Changes to a minibinder for an Alloalcanivorax STAS/SEC14 protein

The target is a STAS/SEC14 domain-containing protein from Alloalcanivorax.

Target sequence: MIELMGIPDDRVVGVRIDGHVDKAAFDQIIAEIEARSAHHEKLRIYAEIHSLGGMSLETLLADFKFAVKNWRRFDREAIVSDRRWLQGIAPVVDKLFPGIEVKAFALDDADAARAWVQEP

Starting binder sequence: MYTKEDIREMEMAYPKFLVFGILRALELLKKPGGNSEEARRERREFAKRFSEAHKEFQRQIKEAIKEYEESQ

The predicted pose of the binder on its target:
Amino acid sequence: MIELMGIPDDRVVGVRIDGHVDKAAFDQIIAEIEARSAHHEKLRIYAEIHSLGGMSLETLLADFKFAVKNWRRFDREAIVSDRRWLQGIAPVVDKLFPGIEVKAFALDDADAARAWVQEP
Amino acid sequence: MYTKEDIREMEMAYPKFLVFGILRALELLKKPGGNSEEARRERREFAKRFSEAHKEFQRQIKEAIKEYEESQ
């Protein structure tokens, strides 16, 4: 499942990920990003990841197409998860996308992640 | 400590990372003015960043598998 989370900063798109991500839910996230891009030069992501599941081939291709065209719209991403490998993923993302500041936080540090991603 | 679920999640994410690199490279090749110095520079810069990111992801996957197997 992927669903929007309320964050009190309109620049920040908050999502909660727990298991399988279906295309309809993914498309709703994309629509929200597009709507907010009309009002902000840069957006930010707060991603609370409780577990990762698979996604359909159709959803996977849509995710890749969106990422290829739109990654420059973002300048910060908070990855909030207790998965150990996600604690190390920020260096990979930073090397690939030098315009995006990426930080990983444990689920117990969600308040710090929300504060960081909302900084001016 | 890495878990079996960490390994499974990394294995699902790795193909997504590779496909992203391929799709971006194709997009850069399709741009109008693709033989310009600016276009060639952009492709070289992406290739460098992607190569560095790929090496780091491979290093992390290898480390995770090693630590998991040693914890068994």

Every structure and outcome below is a computed prediction, and none has been confirmed by experiment.

1. Q: Where does the binder mutant with Y to W at position 2 and F to M at position 50 stand relative to the starting design? A: Behind it in predicted binding. Y2, in the binder's opening loop, rests against target R84 and W85, while F50, in its second helix, touches target L96. The mutant has no reliable modelled placement, so the effects of the larger ring and the flexible methionine cannot be separated. The starting design remains the running best.

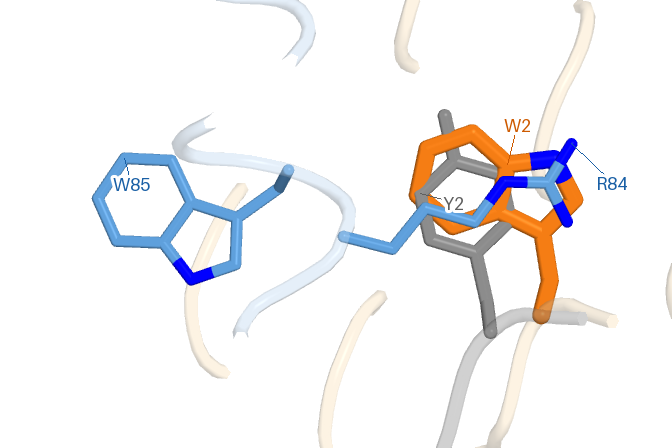
Y to W at position 2 near target R84 and W85, with the old side chain gray, the new one orange and target residues blue. These views use one predicted model apiece and draw its polar contacts as dashes; the text counts only contacts that most of the models share.

2. Q: Does changing K to T at position 16 and F to R at position 20 lose or gain affinity? A: It gains a great deal of predicted affinity. In the binder's first helix, K16 touches target L60 and F64 and pairs with D63, whereas T16 keeps only F64. F20 lies against target A67, V68, L96 and F97; R20 instead meets F64 and takes over the salt bridge to D63. Binder R24 also gains target W71, and binder F46 gains target L96. This rearrangement may explain the benefit, though neither change is tested alone. Both carry forward.

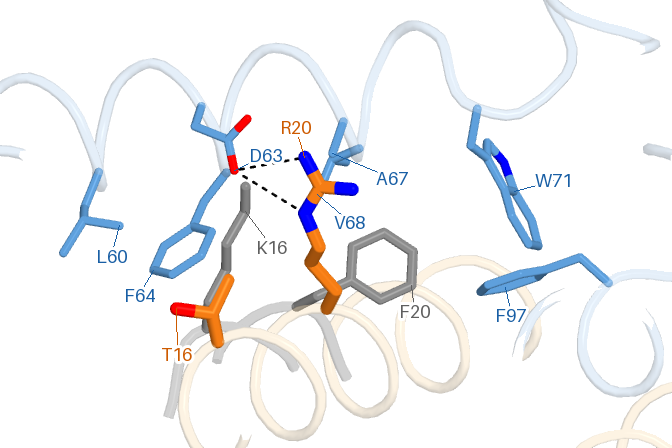
K to T at position 16 and F to R at position 20, with target L60, D63, F64, A67, V68, W71 and F97.

3. Q: What do Y to F at position 2 and R to E at position 24 mean for target engagement? A: Probably weaker engagement. F2 preserves the packing on target R84 and W85. In the first helix, E24 retains the arginine's contacts with target W71 and F97, adding a hydrogen bond to W71 and a salt bridge to R72. Binder R20 loses target F64, but the contacts otherwise look favorable and do not explain the decline. Neither change is kept.

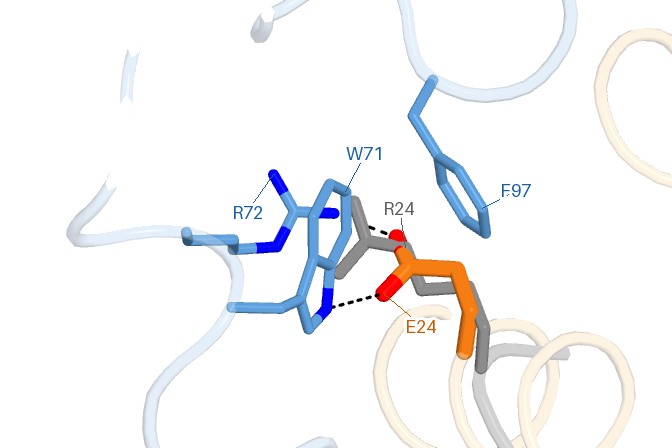
R to E at position 24, with target W71, R72 and F97.

4. Q: How does the mutant with Y to E at position 2 and T to Y at position 16 compare with the running best? A: It is predicted to fall far behind. The changes replace the ring beside target R84 and W85 with an acid, and put a bulky ring where threonine meets target F64. Lost packing or crowding could be responsible, but no dependable pose emerges to show which. Both are dropped.

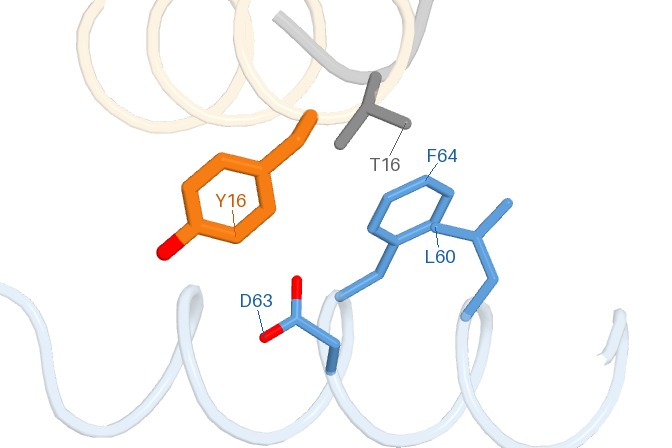
T to Y at position 16, with target L60, D63 and F64.

5. Q: Is affinity gained or lost with R to G at position 20? A: It is gained, according to the prediction. The arginine's salt bridge to target D63 disappears, and glycine only grazes target L61 and F64. The binder shifts: its E5 reaches target R83, and its D6 packs against target R84 and hydrogen bonds to that residue's backbone. Binder T16 and V19 leave target F64, and binder F17 leaves target L96. Removing the side chain may let the helix settle into a better position. G20 joins the running best.

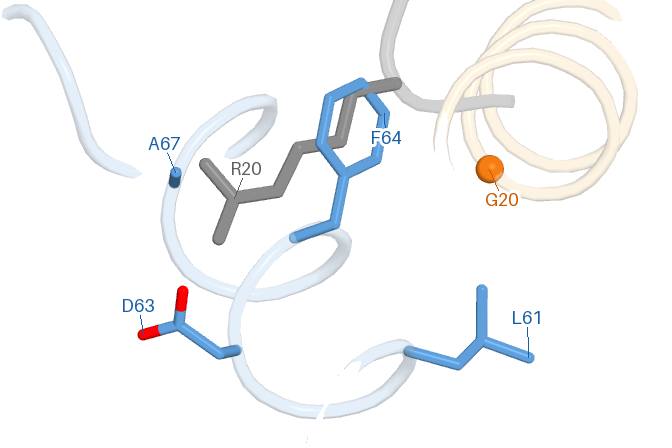
R to G at position 20, with target L61, D63, F64 and A67.

6. Q: What is the expected consequence of R to I at position 24? A: Probably weaker engagement. In the shifted pose, R24 lies along target V68 and K69. Isoleucine keeps V68 and trades K69 for F64, while binder T16 and V19 lose target L61 and binder F17 loses target F64. A shorter, branched side chain suits this greasy surface in principle, but it appears to unsettle the neighboring packing. R24 stays.

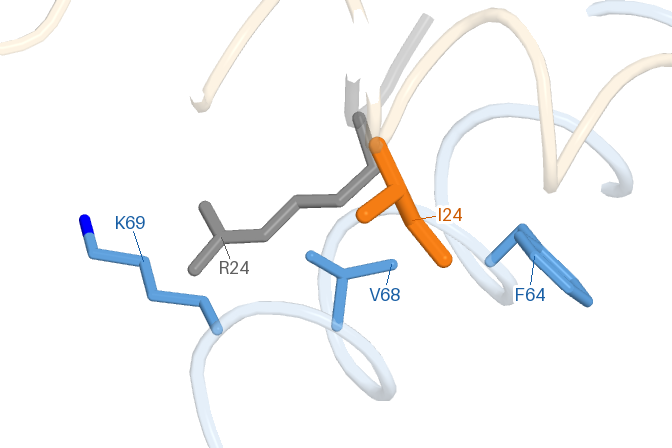
R to I at position 24, with target F64, V68 and K69.

7. Q: Where do E to Q at position 56 and Q to N at position 60 leave the binder? A: Behind the running best in modelled binding. Both sit in the second helix. Q56 still touches target P91, V92 and K95, and N60 still hydrogen bonds to the backbone of target G88. Farther away, binder E9 loses its bond to the target L52 backbone, and binder A13 loses target W85. Removing the charge near K95 or shortening the link to G88 might move the binder, but the cause is uncertain. Neither is retained.

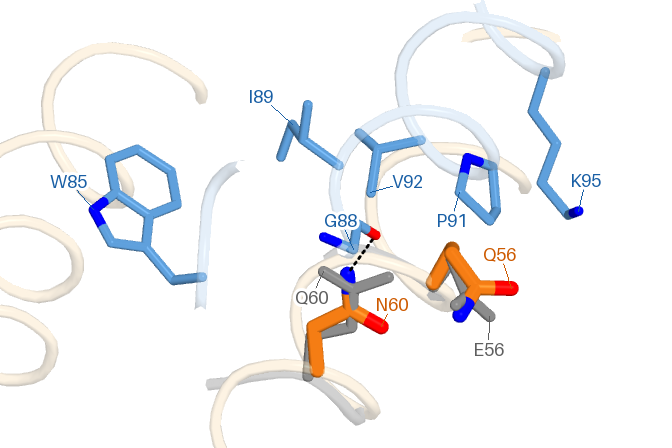
E to Q at position 56 and Q to N at position 60, with target W85, G88, I89, P91, V92 and K95.

8. Q: Does D to V at position 6 raise or lower affinity? A: It lowers predicted affinity sharply. D6, early in the first helix, packs against target R84 and W85 and hydrogen bonds to the backbone of both. Valine's side chain cannot form such bonds, and the mutant finds no convincing placement. This lone change suggests that the aspartate is an anchor, and D6 stays.

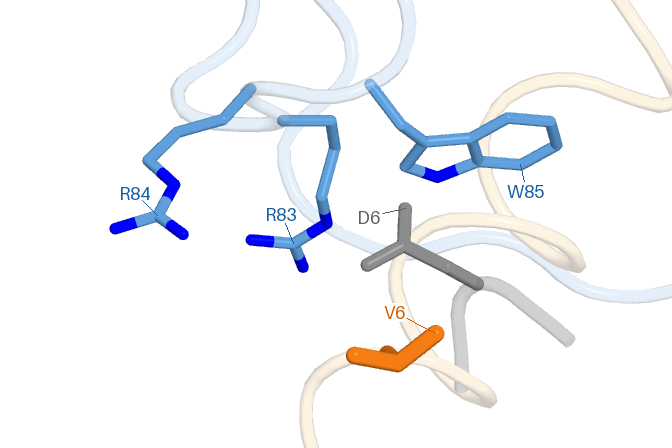
D to V at position 6, with target R83, R84 and W85.

9. Q: How should R to Y at position 49 affect engagement? A: Probably much weaker engagement. From the second helix, R49 stretches across target W71, L96 and P98 and hydrogen bonds to the L96 backbone. Tyrosine removes a positive charge close to target R72, yet the modelled pose becomes unreliable. Arginine's flexible reach and hydrogen-bonding tip seem to outweigh any repulsion. The change is discarded.

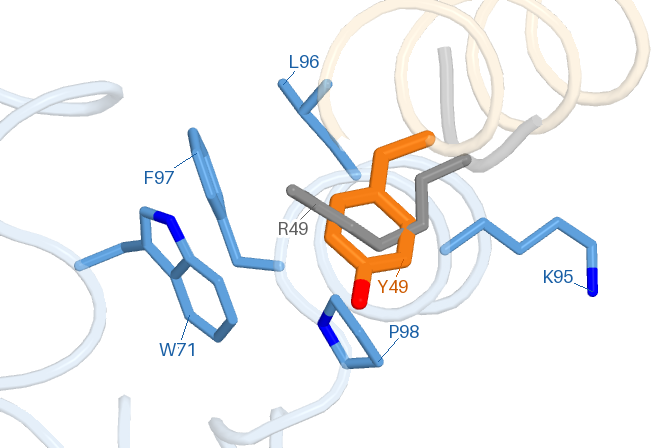
R to Y at position 49, with target W71, K95, L96, F97 and P98.

10. Q: How does the mutant with G to L at position 21 and L to M at position 23 rank? A: Far behind the running best in predicted binding. In the first helix, G21 just brushes target F64, and leucine there makes no lasting contact. Position 23 moves from target L61 to K65. Binder E42 gains a salt bridge to target R72, but binder D6 loses its backbone bonds to target R84 and W85, which may matter more. Both changes are set aside.

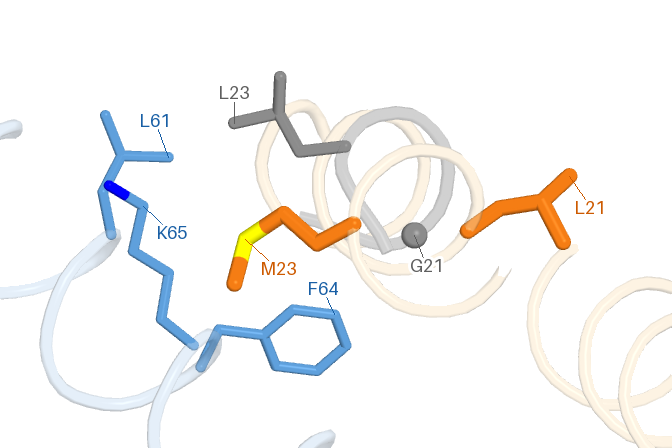
G to L at position 21 and L to M at position 23, with target L61, F64 and K65.

11. Q: Does affinity rise or fall with R to I at position 49 and Q to D at position 60? A: Predicted affinity falls steeply. Isoleucine cannot supply the arginine's bond to the target L96 backbone, and aspartate lacks the amide with which Q60 may bond to target G88. No trustworthy pose results. The outcome fits the importance of R49 seen in mutant 9, although D60 may contribute. Neither carries forward.

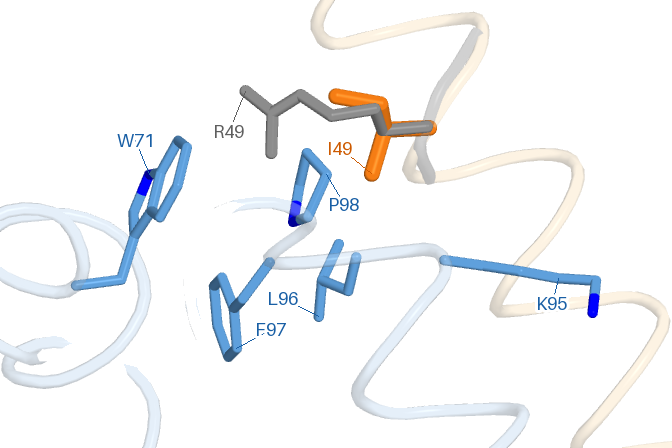
R to I at position 49, laid onto the earlier design's pose, with target W71, K95, L96, F97 and P98.

12. Q: What follows for engagement from G to E at position 20 and E to K at position 52? A: Probably far weaker engagement. E20 presses on target L61 and F64, placing a charge against hydrophobic side chains. In the second helix, K52 touches target K95 as the glutamate does, but now the charges are alike. Either mismatch could hurt. Binder E5 gains a salt bridge to target R83, while binder E9, A13 and V19 lose contacts with target L52, W85 and L61, respectively. The running best stands.

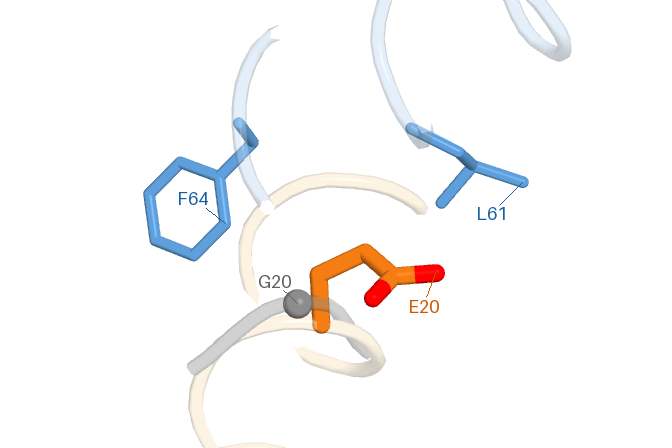
G to E at position 20, with target L61 and F64.

13. Q: Where does the mutant with E to W at position 5 and F to Y at position 57 stand? A: Far behind in computed binding. E5, in the first helix, touches target R83, whereas tryptophan finds no steady partner. F57, in the second helix, nestles against target W85, I89 and V92, but tyrosine keeps only V92. Its hydroxyl may fit poorly in this hydrophobic patch, though W5 could share the blame. Binder D6 also loses its backbone bonds. Both changes are dropped.

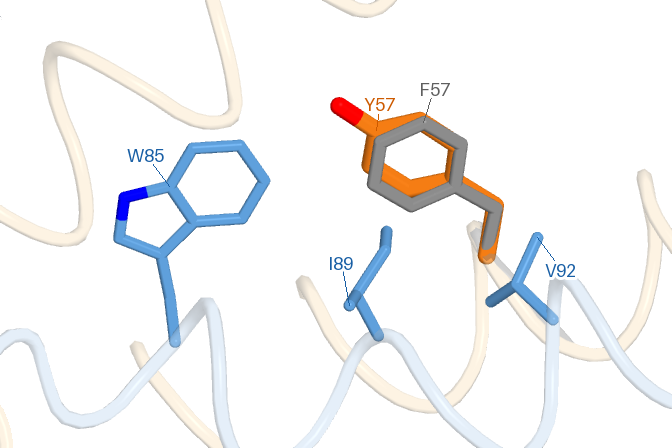
F to Y at position 57, with target W85, I89 and V92.

14. Q: Do F to M at position 17 and E to A at position 52 cost or add affinity? A: They add predicted affinity. M17, in the first helix, keeps the contact with target F64, and A52 still touches target K95. Binder M12 now reaches target L57, and binder A53 reaches K95. The flexible methionine and small alanine may let the helices sit closer to the target, but their separate contributions are unknown. Both enter the running best.

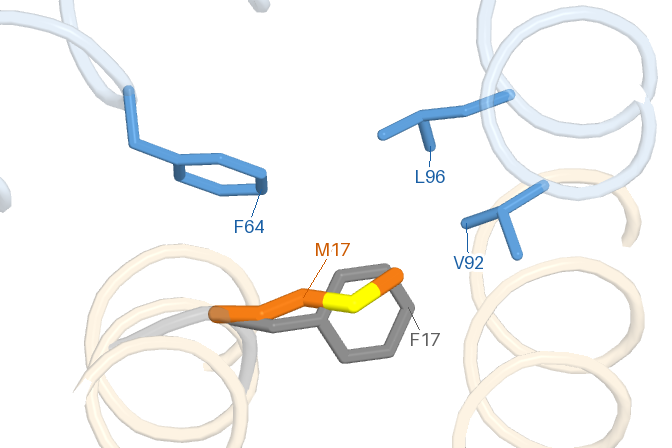
F to M at position 17, with target F64, V92 and L96.

15. Q: What is the outlook for engagement with R to I at position 24 and F to L at position 57? A: Probably much weaker engagement. I24 touches target F64, K65 and V68 but gives up K69. L57 keeps target I89 and loses W85 and V92. Binder E67 gains a salt bridge to target R84, yet binder D6 loses its backbone bonds. I24 is already unfavorable alone in mutant 6, and losing the ring at position 57 may add to the cost. Neither is kept.

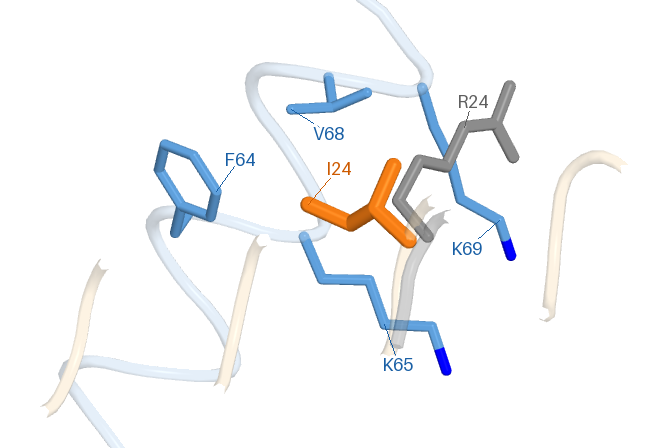
R to I at position 24, with target F64, K65, V68 and K69.

16. Q: How does the binder fare with V to A at position 19 and R to I at position 24? A: It is predicted to trail the running best by a wide margin. V19, in the first helix, rests on target L61, which alanine seems too short to hold. I24 again exchanges target K69 for F64, as binder M17 loses F64 and binder A53 loses target K95. Thinner packing along the first helix is a plausible cause. V19 and R24 remain.

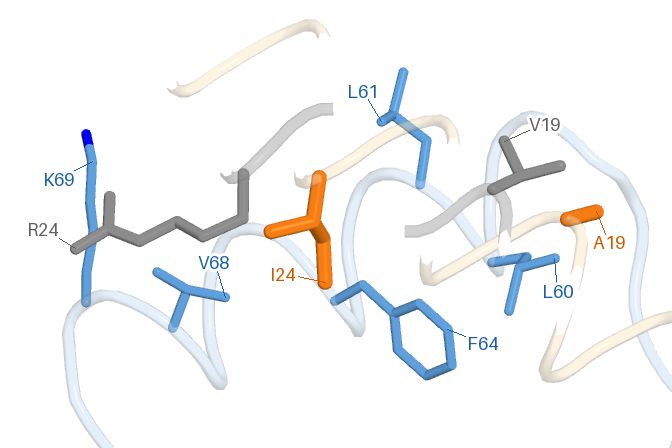
V to A at position 19 and R to I at position 24, with target L60, L61, F64, V68 and K69.

17. Q: Is affinity lost or gained with L to E at position 23 and F to L at position 57? A: Much is lost in the prediction. L23 only skims target L61, while glutamate forms a salt bridge with target K65. L57 holds target I89 and V92 but not W85, and binder D6 again loses its backbone bonds. Every replacement at position 57 loses W85, suggesting that phenylalanine helps hold this region together, though none is tested alone. Both changes are discarded.

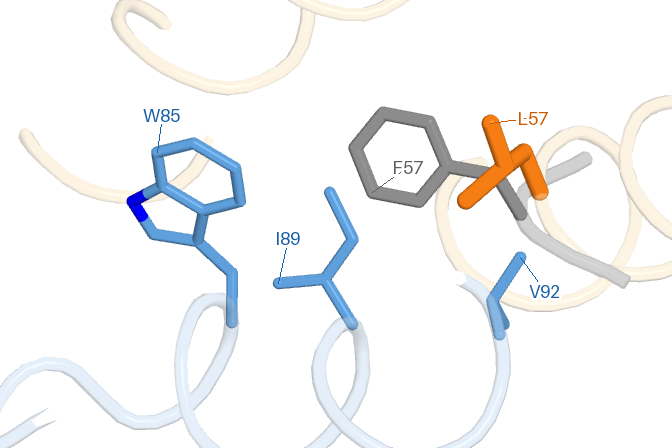
F to L at position 57, with target W85, I89 and V92.

The best design overall is mutant 14, predicted to bind far better than the start. It carries K to T at position 16, F to M at position 17, F to G at position 20 (by way of R) and E to A at position 52.

Final binder sequence: MYTKEDIREMEMAYPTMLVGGILRALELLKKPGGNSEEARRERREFAKRFSAAHKEFQRQIKEAIKEYEESQ

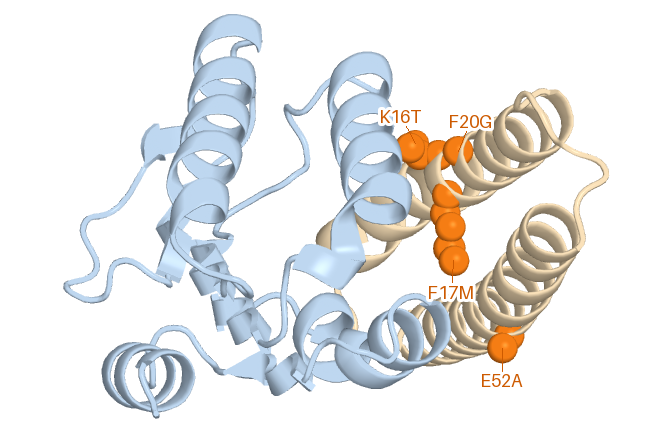
The whole final complex, with the target pale blue, the binder pale orange and side chains that differ from the start as orange spheres.

The predictions favor a binder that surrounds target W85 and bonds to exposed backbone. Binder Y2, D6, E9, M10, A13 and F57 gather around that tryptophan. D6 bonds to the backbone of target R84 and W85, E9 to that of L52, R49 to that of L96, and Q60 to that of G88. Single changes support aspartate at position 6 and arginine at position 49 most directly, while paired changes point to phenylalanine at position 57.

Along target L57, L60, L61 and F64, the favored binder offers moderate-sized or flexible side chains at M12, T16, M17 and V19, with glycine at position 20. It keeps the long R24 against target V68 and K69, and small A52 and A53 beside target K95.

The predictions argue against hydrophobic replacements at positions 6, 24 and 49 and, less certainly, against a bulky ring at position 16, an acid at position 20 or lysine at position 52. They also caution against accepting a new salt bridge at the expense of the backbone bonds around target W85.